The target is a DUF4440 domain-containing protein from Alphaproteobacteria. The site in question spans two helices, a neighbouring strand and nearby loops, and the binder is a 75-residue minibinder.

Target sequence: MTKTLTPRQIVDQAYEALLKNGDVDGFLAHFDENSVLVEAPSLPYGGTFKGRDTIKAAIGGVFQYYSALTLTTEAITEGDGWVIAYGTFSATTARTGKTVTMPLAEVWKFNGDKVALLHPVYSDTKAVIDALA

Starting binder: MAKEYVFRFAKDAVKEVAKELGIEVEETKSGNPKITKPEDDPKFQELKSRLQAKQIKALDAGDPDFFVLYEPIDN

This is the structural model for those sequences.
Amino acid sequence: MTKTLTPRQIVDQAYEALLKNGDVDGFLAHFDENSVLVEAPSLPYGGTFKGRDTIKAAIGGVFQYYSALTLTTEAITEGDGWVIAYGTFSATTARTGKTVTMPLAEVWKFNGDKVALLHPVYSDTKAVIDALA
Amino acid sequence: MAKEYVFRFAKDAVKEVAKELGIEVEETKSGNPKITKPEDDPKFQELKSRLQAKQIKALDAGDPDFFVLYEPIDN
């Protein structure tokens, strides 16, 4: 009998699915029609996206700007239905071949075992904009 | 010096372009294409160039369904 996953376990499995296995549907396994993705609004892929299908398209839109992208974690904290993963965003832009690296926090909020919010918070959106130009 | 590169998205396109260029493709346990080539190998550079072109075309067309990411594996 499968037990209900904790928010931390859901985040761990989501990162493994997406970053290790290239499995976007696995990343979105606990997203539903009420889930919201917030990408920094100044970025060309910025905005607020609601619902699993819309979020899936938004993730593709983010990844299309890059030929290489890694998210590594230094620390993950959890509590009160939140999970915050702090680490390093490192990427190579697909069109211009520039490399950008910075601290990034991904903020997850849960409603039970469903994702209510995913919000990547970049330390320096200007650096991303400049690398993409 | 040969490095291993793992591709995590657009797996069919990676395999098709590699086949066109005569590049051998292995798979990770998770089914991701893996290519072992020196960084400056002409066929590997052409592979990356063709995949980049496909991705830029999709981006310019507003089609979010095609993207390719790869990373070398540290040994």

On the target, the site includes L18 to V24, the stretch from A57 to T70, and a loop carrying A94 and R95. Every structure here is predicted, and every statement about binding is inferred from those models rather than measured. Each trial modifies the current lead, initially the starting binder. Substitutions always refer to binder residues.

## Trial 1: R8Y

Binder R8, in the first strand, hydrogen-bonds to the backbone of target L19 and rests against K20. The R8Y variant is predicted to bind far better and becomes the current lead. The tyrosine only grazes target K20, N21 and G22, but binder S30 now packs against N21 and N32 bonds to its backbone, while binder L69 loses touch with target L69. The benefit may be indirect, with the ring helping its neighbours settle around N21.

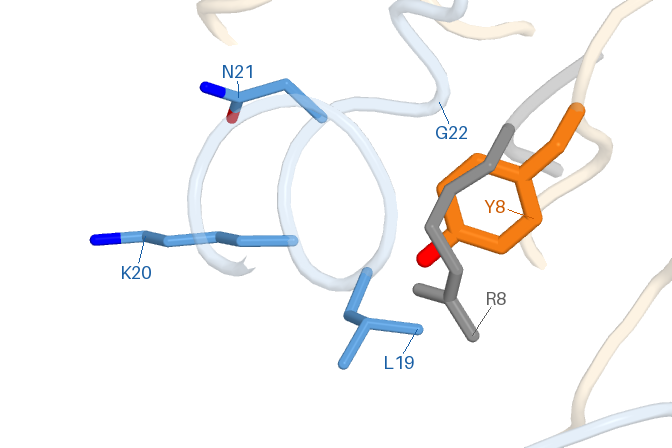
R8Y beside target L19 to G22, with the old side chain gray, the new one orange and target residues blue. Each close-up shows one of several predicted models, with close polar atoms joined by dashes; the text goes by what most predictions agree on, which may be fewer bonds.

## Trial 2: F67L

Binder F67, in a loop, lies against target V24, G60, F63 and Q64. If you make F67L, predicted binding drops sharply. The model no longer places the binder with confidence. Leucine is still hydrophobic, but probably lacks the breadth to cover this patch.

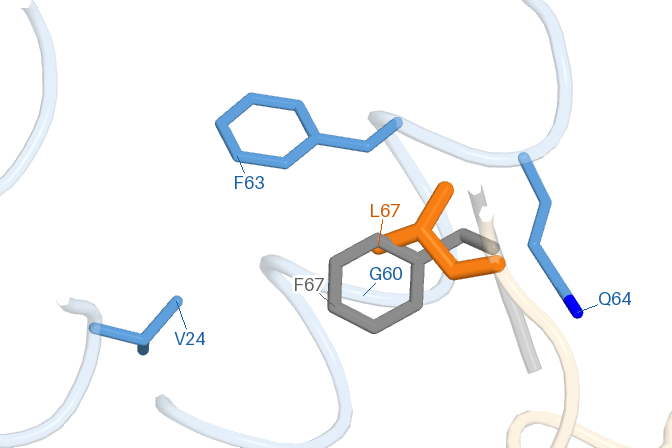
F67L with target V24, G60, F63 and Q64.

## Trial 3: I56L and Y70V

Binder I56, in the second helix, packs against target A94 and R95, while Y70 touches target S67 and pairs with it backbone to backbone. According to the prediction, the double variant binds better, and both substitutions are kept. L56 meets the same partners, V70 retains just the backbone bond, and binder L69 regains target L69. The fit may be subtly improved, but neither substitution can be credited alone.

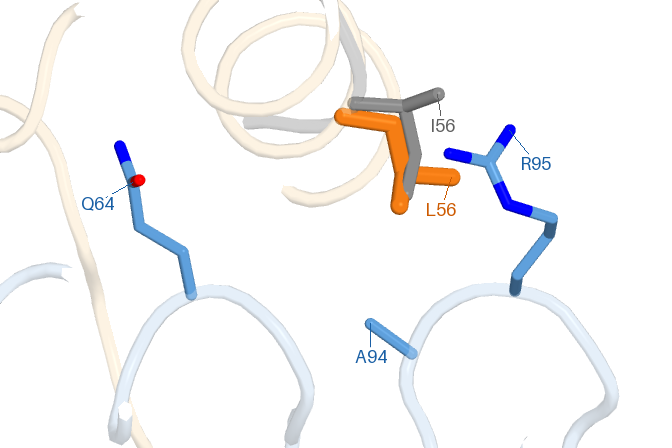
I56L with target Q64, A94 and R95.

## Trial 4: Q45E and Q55V

In the same helix, binder Q45 has no lasting target contact, whereas Q55 packs on target Q64 and hydrogen-bonds to the backbone of F63, Q64 and Y66. For this pair, the computed verdict is weaker binding than the current lead. E45 stays clear of the target, and V55 keeps the packing but cannot form those bonds. Their loss is the likelier cause, though the substitutions are not separated.

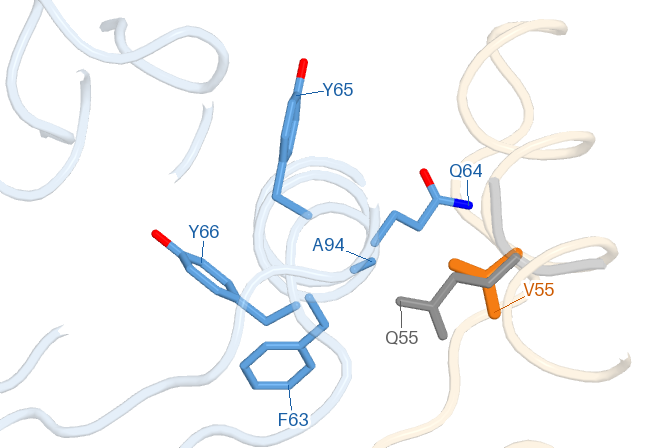
Q55V with target F63 to Y66 and A94.

## Trial 5: N32P

Binder N32, in the third strand, hydrogen-bonds to the backbone of target N21. The N32P variant probably binds worse, going by the model. Proline merely brushes target K20 and N21, and binder S30 also lets go of N21. Lacking a hydrogen-bond donor, proline seems to undo this small polar network.

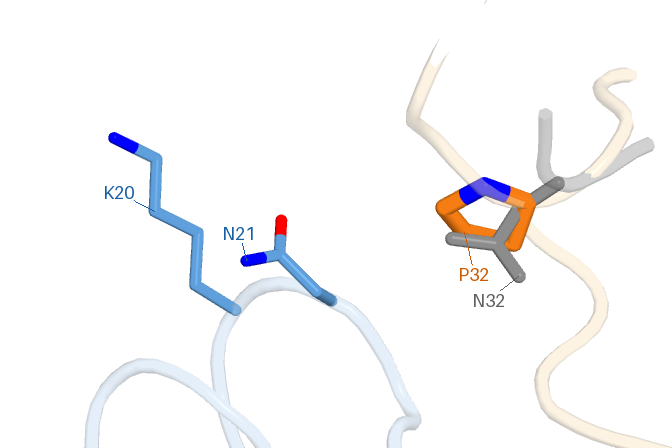
N32P with target K20 and N21.

## Trial 6: F9L

Binder F9, a loop residue, nestles among target L18, G22, V24 and F63. Make F9L, and expected binding falls steeply. No reliable binding geometry emerges, which suggests that the smaller, branched side chain fills this hydrophobic patch poorly.

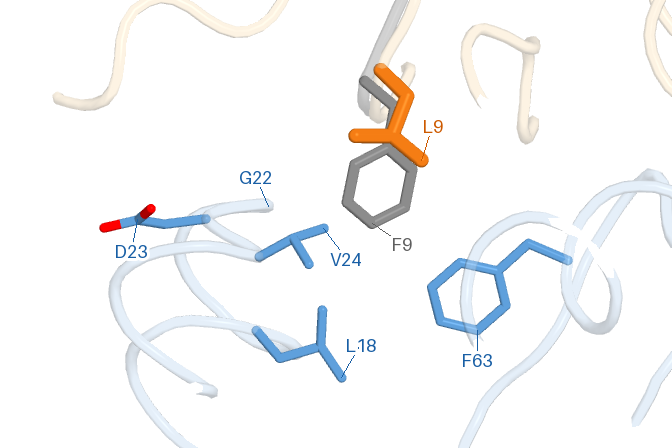
F9L overlaid on the earlier design's pose, with target L18, G22, D23, V24 and F63.

## Trial 7: L59K and F67M

Binder L59, in the second helix, leans on target Q64 and Y65, and F67 covers G60, F63 and Q64. The prediction has this variant binding far worse than the current lead. Its placement is uncertain. A charge at a nonpolar contact and the loss of a ring could each be responsible.

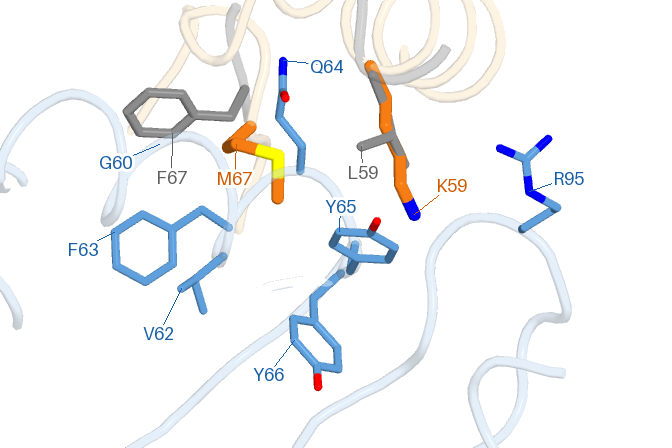
L59K and F67M overlaid on the earlier design's pose, near target G60, V62 to Y66 and R95.

## Trial 8: P64Y and V68Q

Binder P64, in a loop, packs against target A57, while V68 only skims target Y66 and S67. Here the computed result is greatly weakened binding. With no trustworthy pose, contacts cannot explain it. Replacing proline might loosen the loop leading to binder F67, but V68Q may matter too.

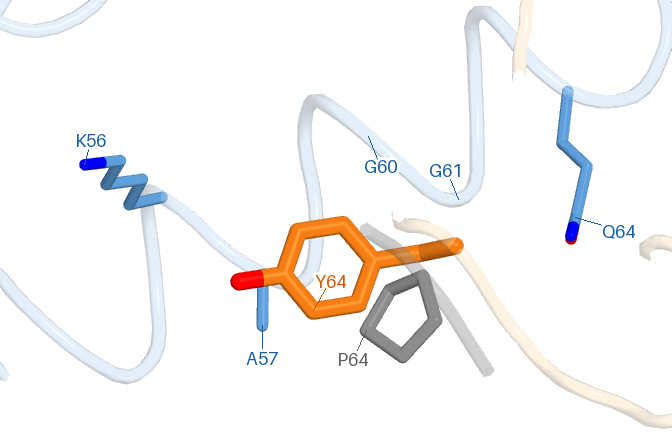
P64Y with target K56, A57, G60, G61 and Q64.

## Trial 9: L59W

This trial changes only binder L59, the leucine against target Q64 and Y65. The L59W variant is expected to bind far worse. The model cannot settle on a docked arrangement. Tryptophan may be too bulky here, so hydrophobicity alone appears insufficient.

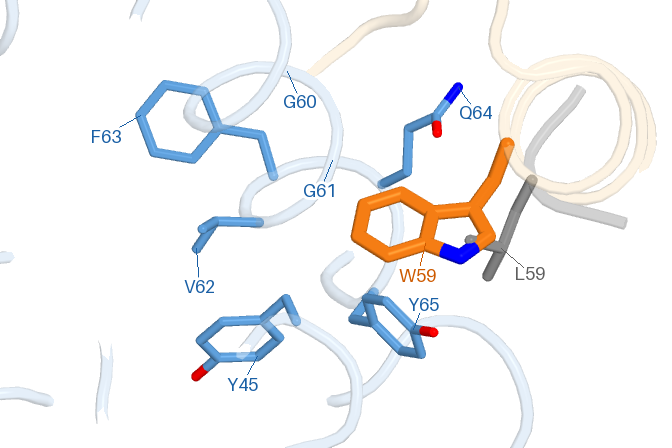
L59W overlaid on the earlier design's pose, with target Y45 and G60 to Y65.

## Trial 10: L69Q

Binder L69, in the fourth strand, packs along target F63 and Y66 to L69. If you make L69Q, predicted binding goes up, and this variant becomes the current lead. Glutamine still touches target F63 and A68, and adds hydrogen bonds to the backbone of Y66, A68 and L69, although binder V70 loses its bond to S67. The amide probably satisfies exposed backbone groups that leucine could only cover.

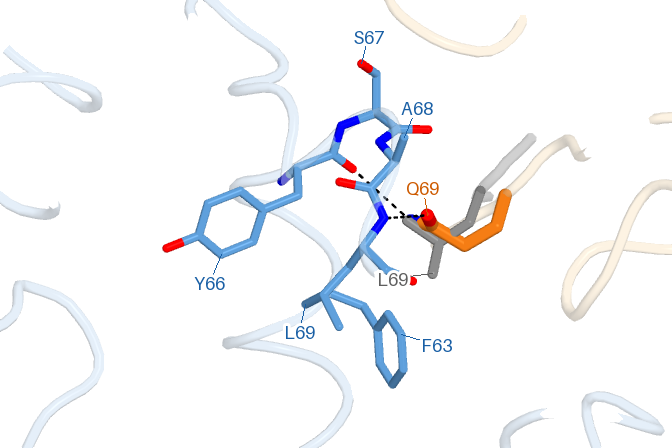
L69Q with target F63 and Y66 to L69.

## Trial 11: N32F

We return to binder N32 and its bond to the backbone of target N21. According to the prediction, N32F binds far worse than the current lead. The ring rests on N21, but the bond is gone, as are binder S30's bond to N21 and F67's contact with target V24. As with proline, the loss of a polar side chain seems to unsettle neighbouring contacts.

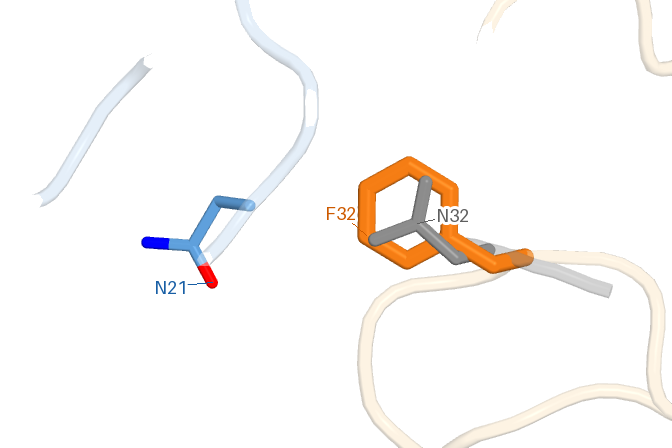
N32F with target N21.

## Trial 12: Q55S

Binder Q55 reaches the backbone of target F63, Q64 and Y66. For Q55S, modelled binding is weaker than in the current lead. Serine hardly reaches Q64 and makes none of the bonds. Together with the valine variant, this suggests the position needs length as well as polarity.

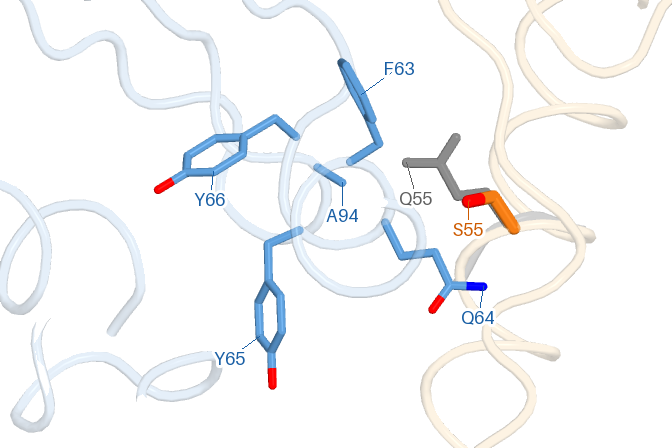
Q55S with target F63 to Y66 and A94.

## Trial 13: Y8G

In the current lead, binder Y8 lies against target N21 and G22. The Y8G variant likely binds far worse, by the model's estimate. Glycine keeps only a faint contact with G22, and binder F67 loses target V24. The ring probably supports this edge of the interface, and glycine may also loosen the strand.

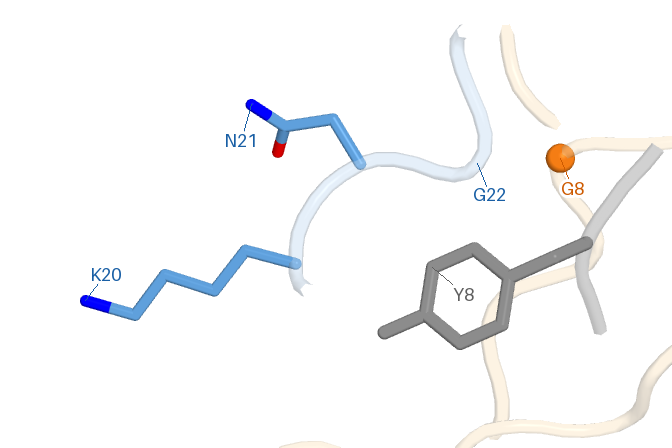
Y8G with target K20, N21 and G22.

## Trial 14: F9N and F67W

Binder F9 touches target L18, G22, V24 and F63, and F67 touches V24, G60, F63 and Q64. Make both substitutions, and predicted binding goes down. N9 holds no stable contact, while W67 keeps V24, G60 and F63 but not Q64. A pose survives, unlike with F9L, so the larger ring may partly compensate, though F67W is not tested alone.

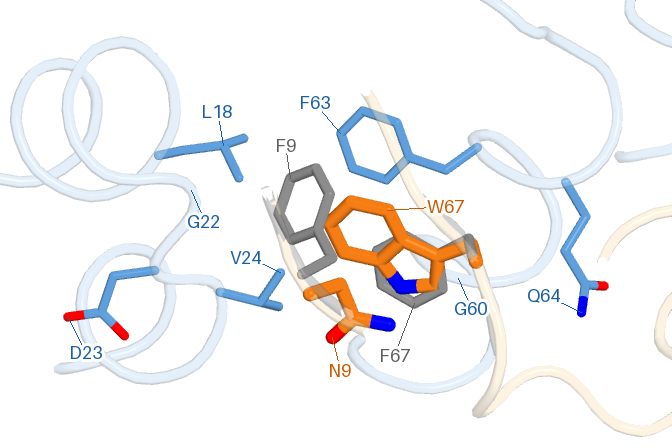
F9N and F67W with target L18, G22 to V24, G60, F63 and Q64.

## Trial 15: S30D and D60W

Binder S30 hydrogen-bonds to target N21, and binder D60 forms a salt bridge with target R95. The prediction puts this variant far below the current lead. No dependable pose is found. Tryptophan cannot make the salt bridge and aspartate lacks serine's hydroxyl donor, so either could be to blame.

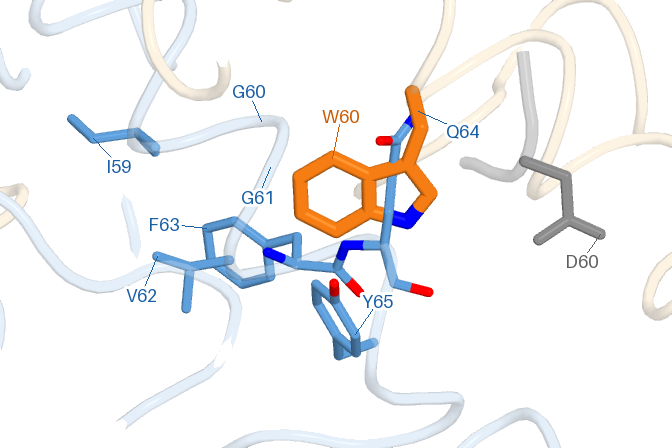
D60W overlaid on the earlier design's pose, with target I59 to Y65.

## Trial 16: F9H and A58F

Binder F9 occupies the patch around target V24 and F63, while A58 only grazes target Q64. For this pair, computed binding is much weakened. The binder's position becomes uncertain. Histidine may be too polar for the patch, or F58 may crowd the interface.

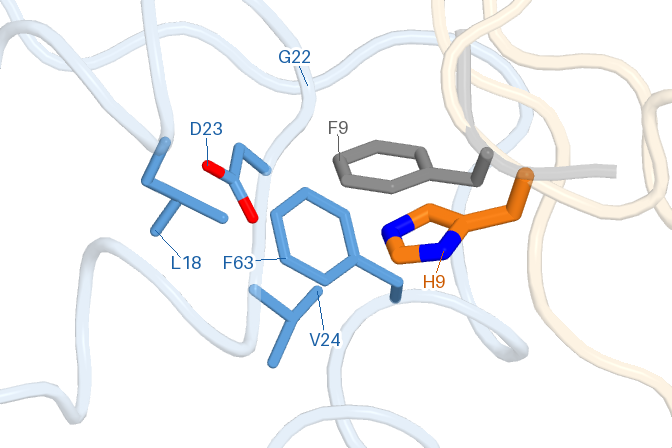
F9H overlaid on the earlier design's pose, with target L18, G22 to V24 and F63.

## Trial 17: F9M and L59I

Binder F9 contacts target L18, G22, V24 and F63, and L59 contacts Q64 and Y65. The double variant is predicted to bind far worse. Again there is no convincing placement. Both replacements are hydrophobic, hinting that shape matters at one or both positions.

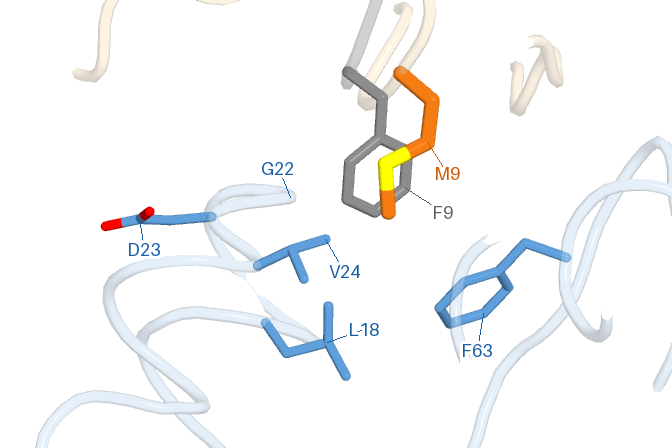
F9M with target L18, G22 to V24 and F63.

## What the target wants

The best design is the lead from trial 10, carrying R8Y, I56L, L69Q and Y70V. It has a confidently modelled interface and is predicted to bind far better than the starting binder.

Final binder: MAKEYVFYFAKDAVKEVAKELGIEVEETKSGNPKITKPEDDPKFQELKSRLQAKQLKALDAGDPDFFVQVEPIDN

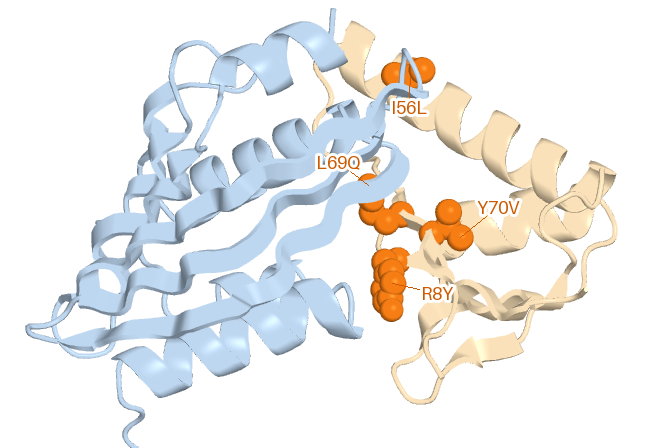
The final complex, with the target pale blue, the binder pale orange and the side chains that differ from the start as orange spheres.

The predictions favor phenylalanine at binder positions 9 and 67, over the hydrophobic patch around target V24 and F63, and leucine at 59 against target Q64 and Y65. Around this core they favor polar side chains that reach the target's backbone: glutamine at 55 and 69, and asparagine at 32. Tyrosine is preferred at 8, beside target N21 and G22.

The best design also uses S30 against target N21, L56 and D60 against the R95 loop, and P64 against target A57, though these positions are only varied in pairs. The models argue against shrinking the aromatic residues, putting tryptophan at 59, or replacing the backbone-binding amides with short or nonpolar side chains.